The starting design was an 82-residue helical minibinder, set against the DNA polymerase beta domain protein region from Leptonema illini.

Target: MGLELTAELANICAKWQISQLSVFGSFARGQARADSDIDLLVVFAPSAQIGLLDHVRMQRDFESYFGRPVDIITQSALDRMSNSARKEDIVKHLKIIYAA

Starting binder: PNFLYRAFPTKRMRRLVRRIADKAIDLIDFLEERGNLRLARRIARGVDRGFEEIAEQGPSEEALEDLEEEVDDLARWVYRNN

Nothing here was made or tested in a laboratory, so structures and outcomes alike are predictions.

The binder's first two helices lay against one target helix. Binder Val17, Ala21, Ile25, Val47 and Phe51 covered a hydrophobic patch formed by target Leu52, Leu53 and Val56. Beside it, binder Asp22, Asp26 and Asp29 paired with target Arg57 and Arg60, and binder Arg18 with target Glu63. The binder's N-terminal loop ran alongside.

Each candidate carried swaps in the binder and was compared with the template, the best design up to that point.

## Candidate 1

In Asn2Gln + Asp26Asn, the old Asn2 had grazed target Thr74 and Ser76, and Asp26 had formed a salt bridge with target Arg60. Predicted binding was about unchanged, and the template stayed. Gln2 packed on Thr74, while neutral Asn26 only brushed Arg60. Either that bridge was dispensable or the two effects cancelled.

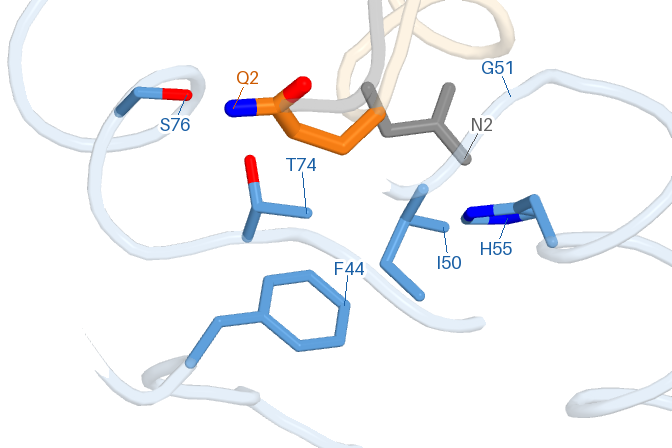
Asn2Gln near target Thr74 and Ser76, with the old side chain gray, the new one orange and target residues blue. Throughout, dashed lines are the polar contacts of just the one model drawn; some don't hold up in repeat predictions, and the text doesn't count them.

## Candidate 2

Asp29Glu + Phe51Leu changed the partner of target Arg57 and a ring resting on target Leu52. The pair was predicted to weaken binding severely. No reliable binding arrangement emerged, so neither swap could be singled out, though both preserved the general chemistry.

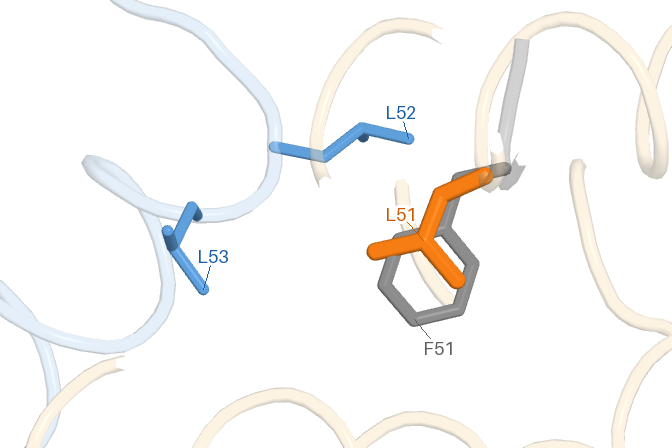
Phe51Leu beside target Leu52 and Leu53.

## Candidate 3

Asp22Lys + Asp26Glu replaced both aspartates that bridged to target Arg60. This came out behind in the prediction. Neither new residue kept a steady contact, and the binder shifted: its Asp29 and Glu32 paired with Arg60 and Arg57, while its Val17 and Arg18 lost their contacts. Lysine facing arginine may have been repelled.

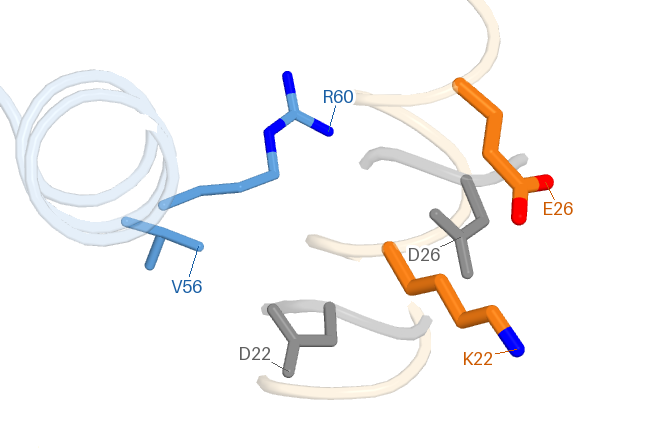
Asp22Lys + Asp26Glu near target Val56 and Arg60.

## Candidate 4

Asp48Ser shortened a residue that packed on target Leu53 and hydrogen-bonded to its backbone. It was expected to make little difference and was not kept. Serine hardly reached Leu53, and binder Val47 also lost its packing there, suggesting some slack at this edge.

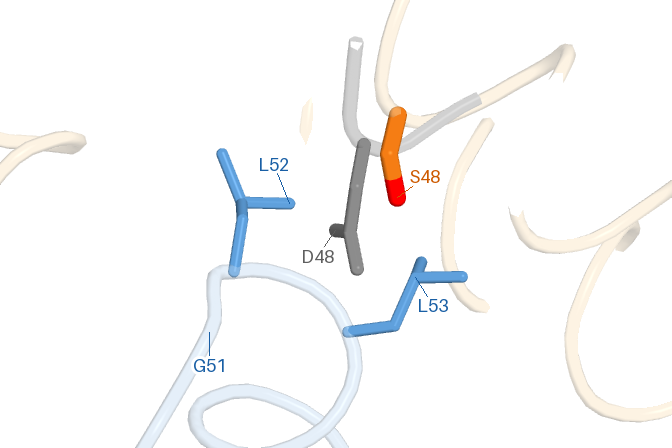
Asp48Ser beside target Gly51, Leu52 and Leu53.

## Candidate 5

Asn2Trp + Ala21Val enlarged a residue grazing target Thr74 and Ser76 and another packed on target Val56. Together they were expected to hurt. Trp2 made only glancing contacts. Val21 touched target Leu52, Leu53 and Val56, but binder Val47 and Asp48 lost hold of Leu53. The added bulk may have pushed the second helix away.

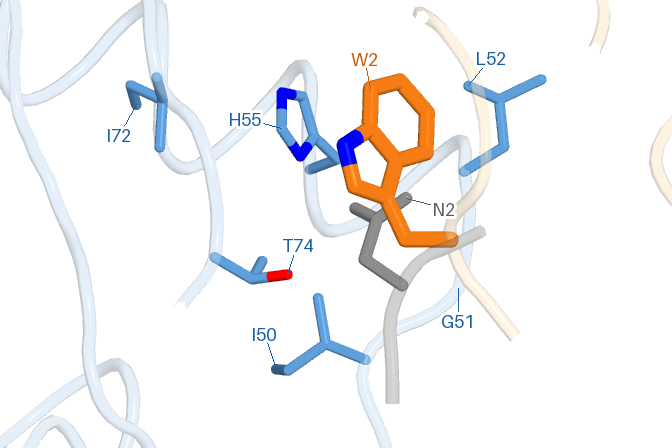
Asn2Trp near target Ile50, His55 and Thr74.

## Candidate 6

Phe51Leu, now alone, removed the ring that lay on target Leu52. The prediction put it behind the template. Leucine still packed there, but binder Val17 no longer did, so the larger ring probably supported the whole cluster. The milder loss than in candidate 2 suggested that Asp29Glu had added to that one.

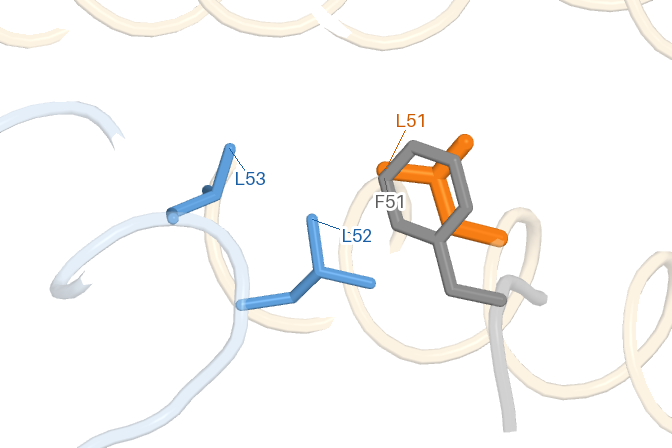
Phe51Leu next to target Leu52 and Leu53.

## Candidate 7

Asp26Asn + Ile28Met altered a partner of target Arg60 and a residue lightly touching target Leu53 and Arg57. Binding was predicted to weaken sharply, and the binder found no dependable placement. Since candidate 1 had tolerated Asn26, suspicion fell on methionine or on the combination.

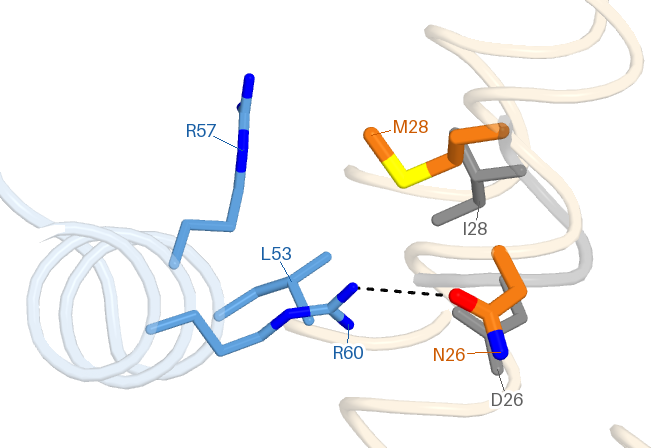
Asp26Asn + Ile28Met near target Leu53, Arg57 and Arg60.

## Candidate 8

With Ile25Pro + Asp29Glu, the old isoleucine had packed across target Val56, Arg57 and Arg60, and the aspartate had bridged to Arg57. This candidate came out far behind, with no trustworthy predicted complex. Proline lacks the backbone hydrogen a helix needs and may have distorted it, although Glu29 was also suspect.

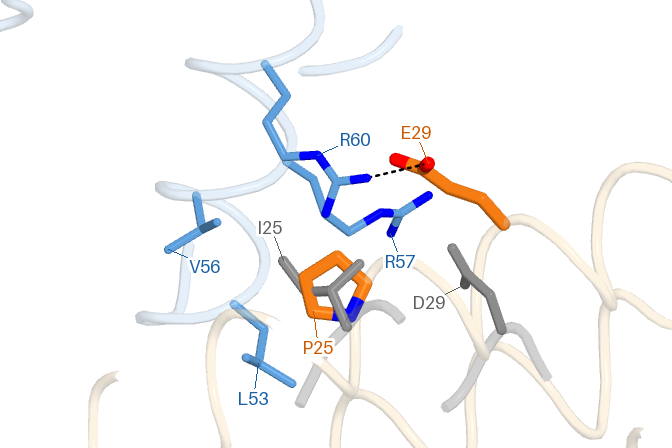
Ile25Pro + Asp29Glu facing target Val56, Arg57 and Arg60.

## Candidate 9

Asp22Ser + Val47Thr took the charge from a partner of target Arg60 and put a hydroxyl on a residue packed against target Leu53. The swaps were expected to hurt badly. Where the binder sat became uncertain, perhaps because charge pairing and hydrophobic packing suffered together.

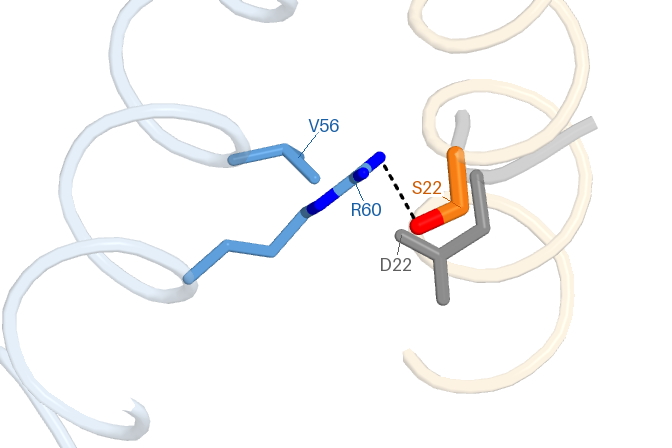
Asp22Ser near target Val56 and Arg60.

## Candidate 10

Asp29Leu + Asp48Asn neutralized the partner of target Arg57 and the residue bonded to the backbone of target Leu53. Weaker binding was predicted. Asn48 preserved the hydrogen bond and packing, whereas Leu29 merely skimmed Arg57 and Arg60, making the lost salt bridge the likelier cause.

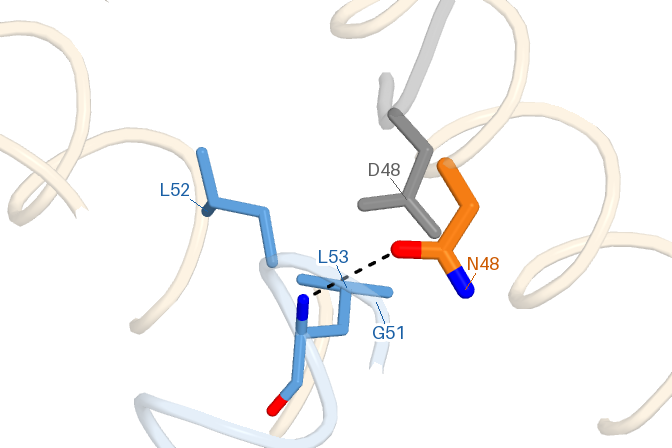
Asp48Asn beside target Gly51, Leu52 and Leu53.

## Candidate 11

Ile25Tyr + Asp26Arg changed the residue spanning target Val56, Arg57 and Arg60, along with its neighbor, which bridged to Arg60. The prediction placed this far behind and offered no credible docking. Tyrosine may have been too large, and arginine would have brought positive charge to an already positive surface.

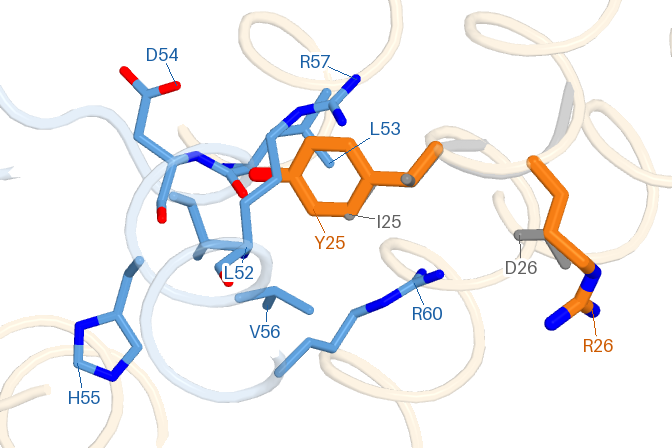
Ile25Tyr + Asp26Arg laid onto the template's pose, near target Val56, Arg57 and Arg60.

## Candidate 12

Asn2Ser + Arg6Asn lay in the loop, where Asn2 had grazed target Thr74 and Ser76, and Arg6 had sat close to target Arg80. The pair was predicted to strengthen binding and became the template. Ser2 had no steady contact, while Asn6 packed on target Ala77. Relief of repulsion between the arginines was a plausible reason, though neither swap was tried alone.

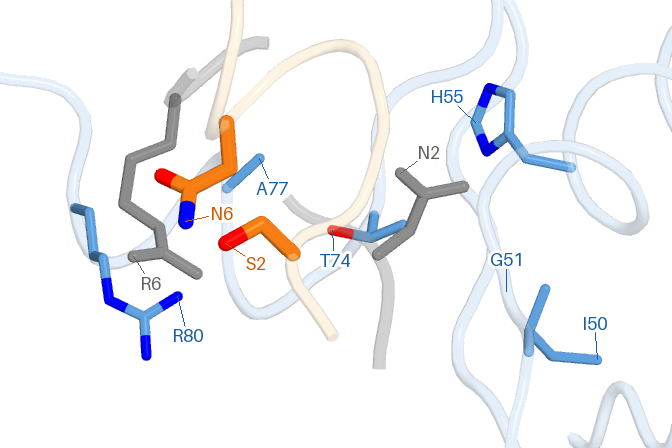
Asn2Ser + Arg6Asn near target Thr74, Ala77 and Arg80.

## Candidate 13

In Phe3Asp + Asp48Asn, Phe3 had scarcely touched target Thr74, while Asp48 in this template bonded to the backbone of target Leu52 and Leu53. This came out ahead in the prediction, and both swaps were carried forward. Asp3 formed a salt bridge with target Arg80, and Asn48 kept the old contacts. Binder Ser2 and Tyr5 gained packing on target Phe44 and Val56, while Leu4 left target His55. The new charge pair seemed the likeliest contributor, but was not isolated.

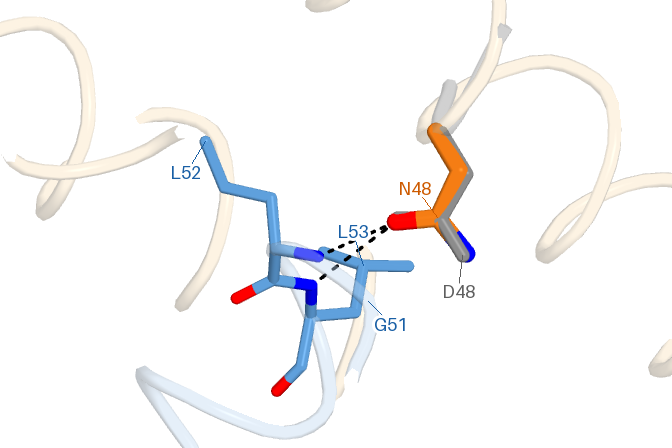
Asp48Asn next to target Gly51, Leu52 and Leu53.

## Candidate 14

Tyr5Pro + Phe8Gly removed two loop rings, one packed on target His55 and Val56, the other brushing target Leu52. The change was expected to hurt. Neither replacement held a contact, and binder Ser2, Asp3 and Leu4 lost interactions too, including the bridge to Arg80. The rings may have helped position the loop.

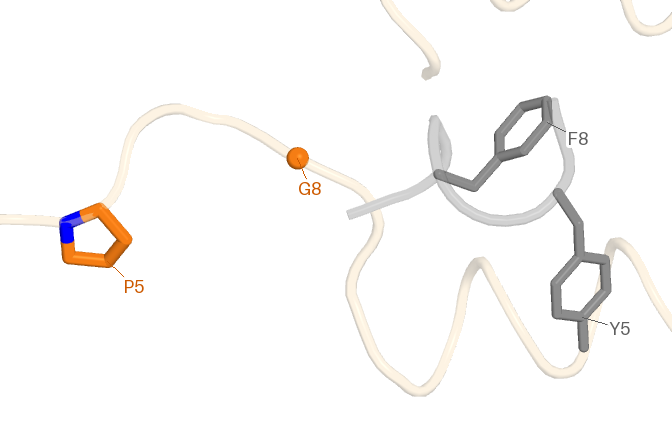
Tyr5Pro + Phe8Gly, with the old binder laid onto the new pose and no target residue close enough to draw.

## Candidate 15

Pro1Met replaced the first residue, which lightly touched target Ile50. It came out level in the prediction, leaving the template in place. Methionine packed on target Leu52, but Ser2 and Tyr5 lost their packing on target Phe44 and Val56, possibly an even trade.

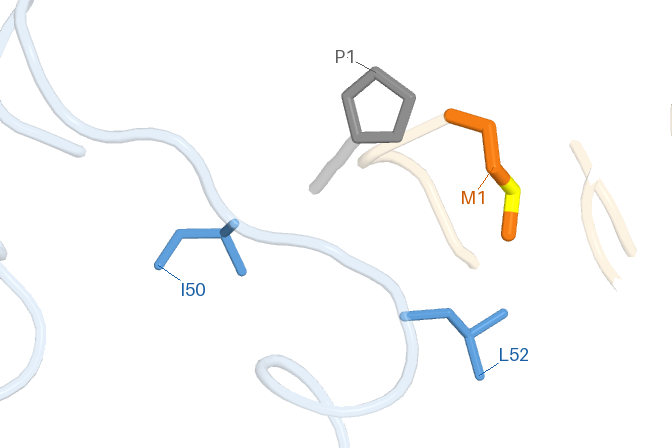
Pro1Met near target Ile50 and Leu52.

## Candidate 16

Glu69Arg reversed a charge on the third helix, at a position without steady target contact. It was expected neither to help nor to hurt, and was not adopted. Arginine likewise found no partner, consistent with a site outside the interface.

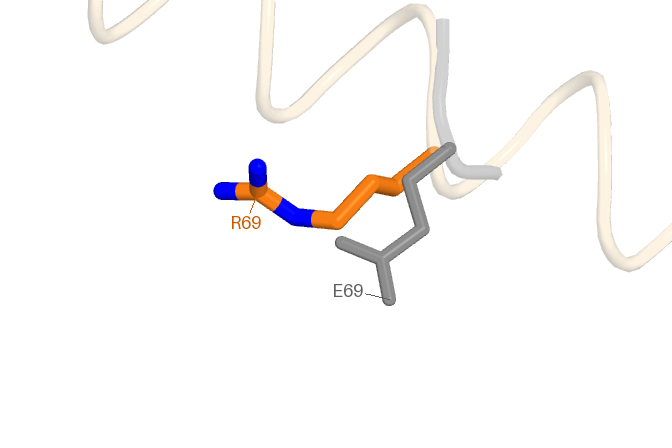
Glu69Arg, with no target residue close enough to draw.

## Candidate 17

Asp3Glu + Asp22Glu lengthened the acids paired with target Arg80 and Arg60. This was predicted to weaken binding. Glu3 kept its bridge, but Glu22 only grazed Val56 and Arg60. Binder Asp26 also lost its bridge, and Arg18 its packing on Val56. The geometry around Arg60 probably suited the shorter acid.

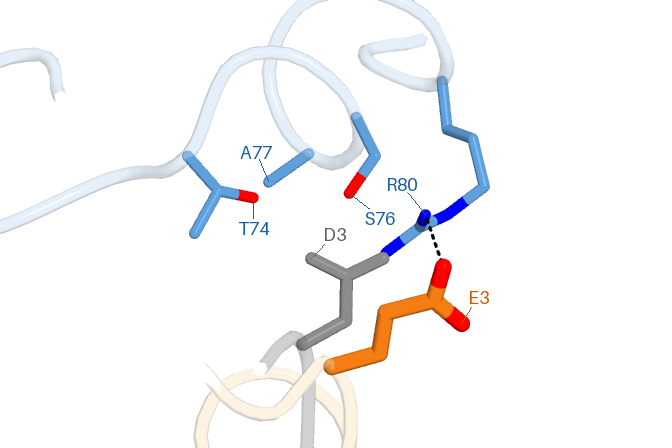
Asp3Glu near target Thr74, Ala77 and Arg80.

## Candidate 18

Pro1Ser put a small polar residue where proline had brushed target Ile50. It was expected to help, and it became the template. Serine touched Ile50 just as lightly, and binder Tyr5 and Arg18 stopped packing on target Val56, so the contacts did not explain the gain.

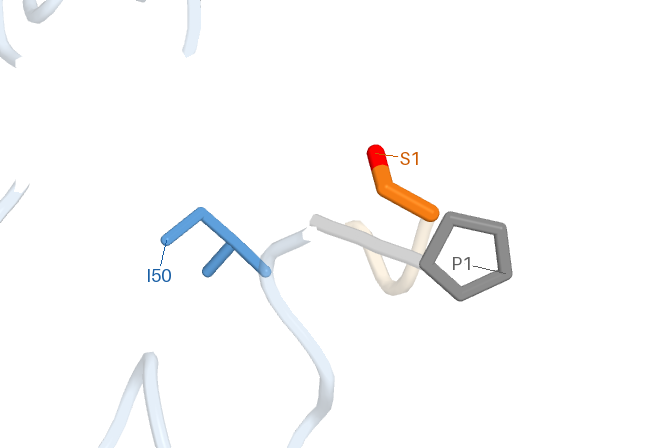
Pro1Ser beside target Ile50.

## What the target favored

The best design carried Pro1Ser + Asn2Ser + Phe3Asp + Arg6Asn + Asp48Asn and came out far ahead of the start in the prediction.

Final binder: SSDLYNAFPTKRMRRLVRRIADKAIDLIDFLEERGNLRLARRIARGVNRGFEEIAEQGPSEEALEDLEEEVDDLARWVYRNN

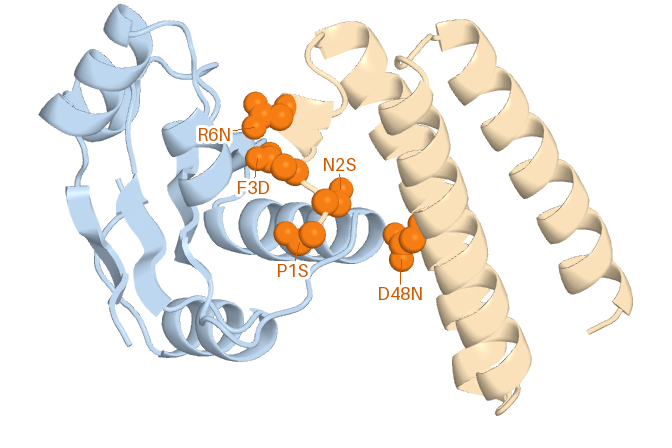
The final complex, with the target pale blue, the binder pale orange and the side chains that differ from the start as orange spheres.

The predictions favored a closely fitted hydrophobic cover for target Leu52, Leu53 and Val56, supplied by binder Val17, Ala21, Ile25, Val47 and Phe51. Position 51 did better with its ring than with leucine. Pairs that enlarged position 21, replaced Ile25 or Ile28, or made position 47 polar all fell behind. At position 48, either aspartate or asparagine could bond to the target backbone.

They also favored short acids facing target Arg57 and Arg60. Every candidate that changed binder Asp22 or Asp29 lost ground, even with glutamate, though always alongside another swap. Asp26 seemed more forgiving, and binder Arg18 retained its bridge to target Glu63.

The gains centered on the loop, where the predictions preferred serines at positions 1 and 2, an acid at 3 and a neutral residue at 6. In the final model, Ser2 made a backbone hydrogen bond with target Ile50, Asp3 engaged target Thr74 and Arg80, and Asn6 packed on target Ala77. Tyr5 packed on target Ile73 and hydrogen-bonded to Arg86, while Leu4 and Phe8 joined the cover over Leu52.

What the predictions discouraged was stripping those loop rings, disturbing the helical packing, or placing positive charge opposite the target's arginines.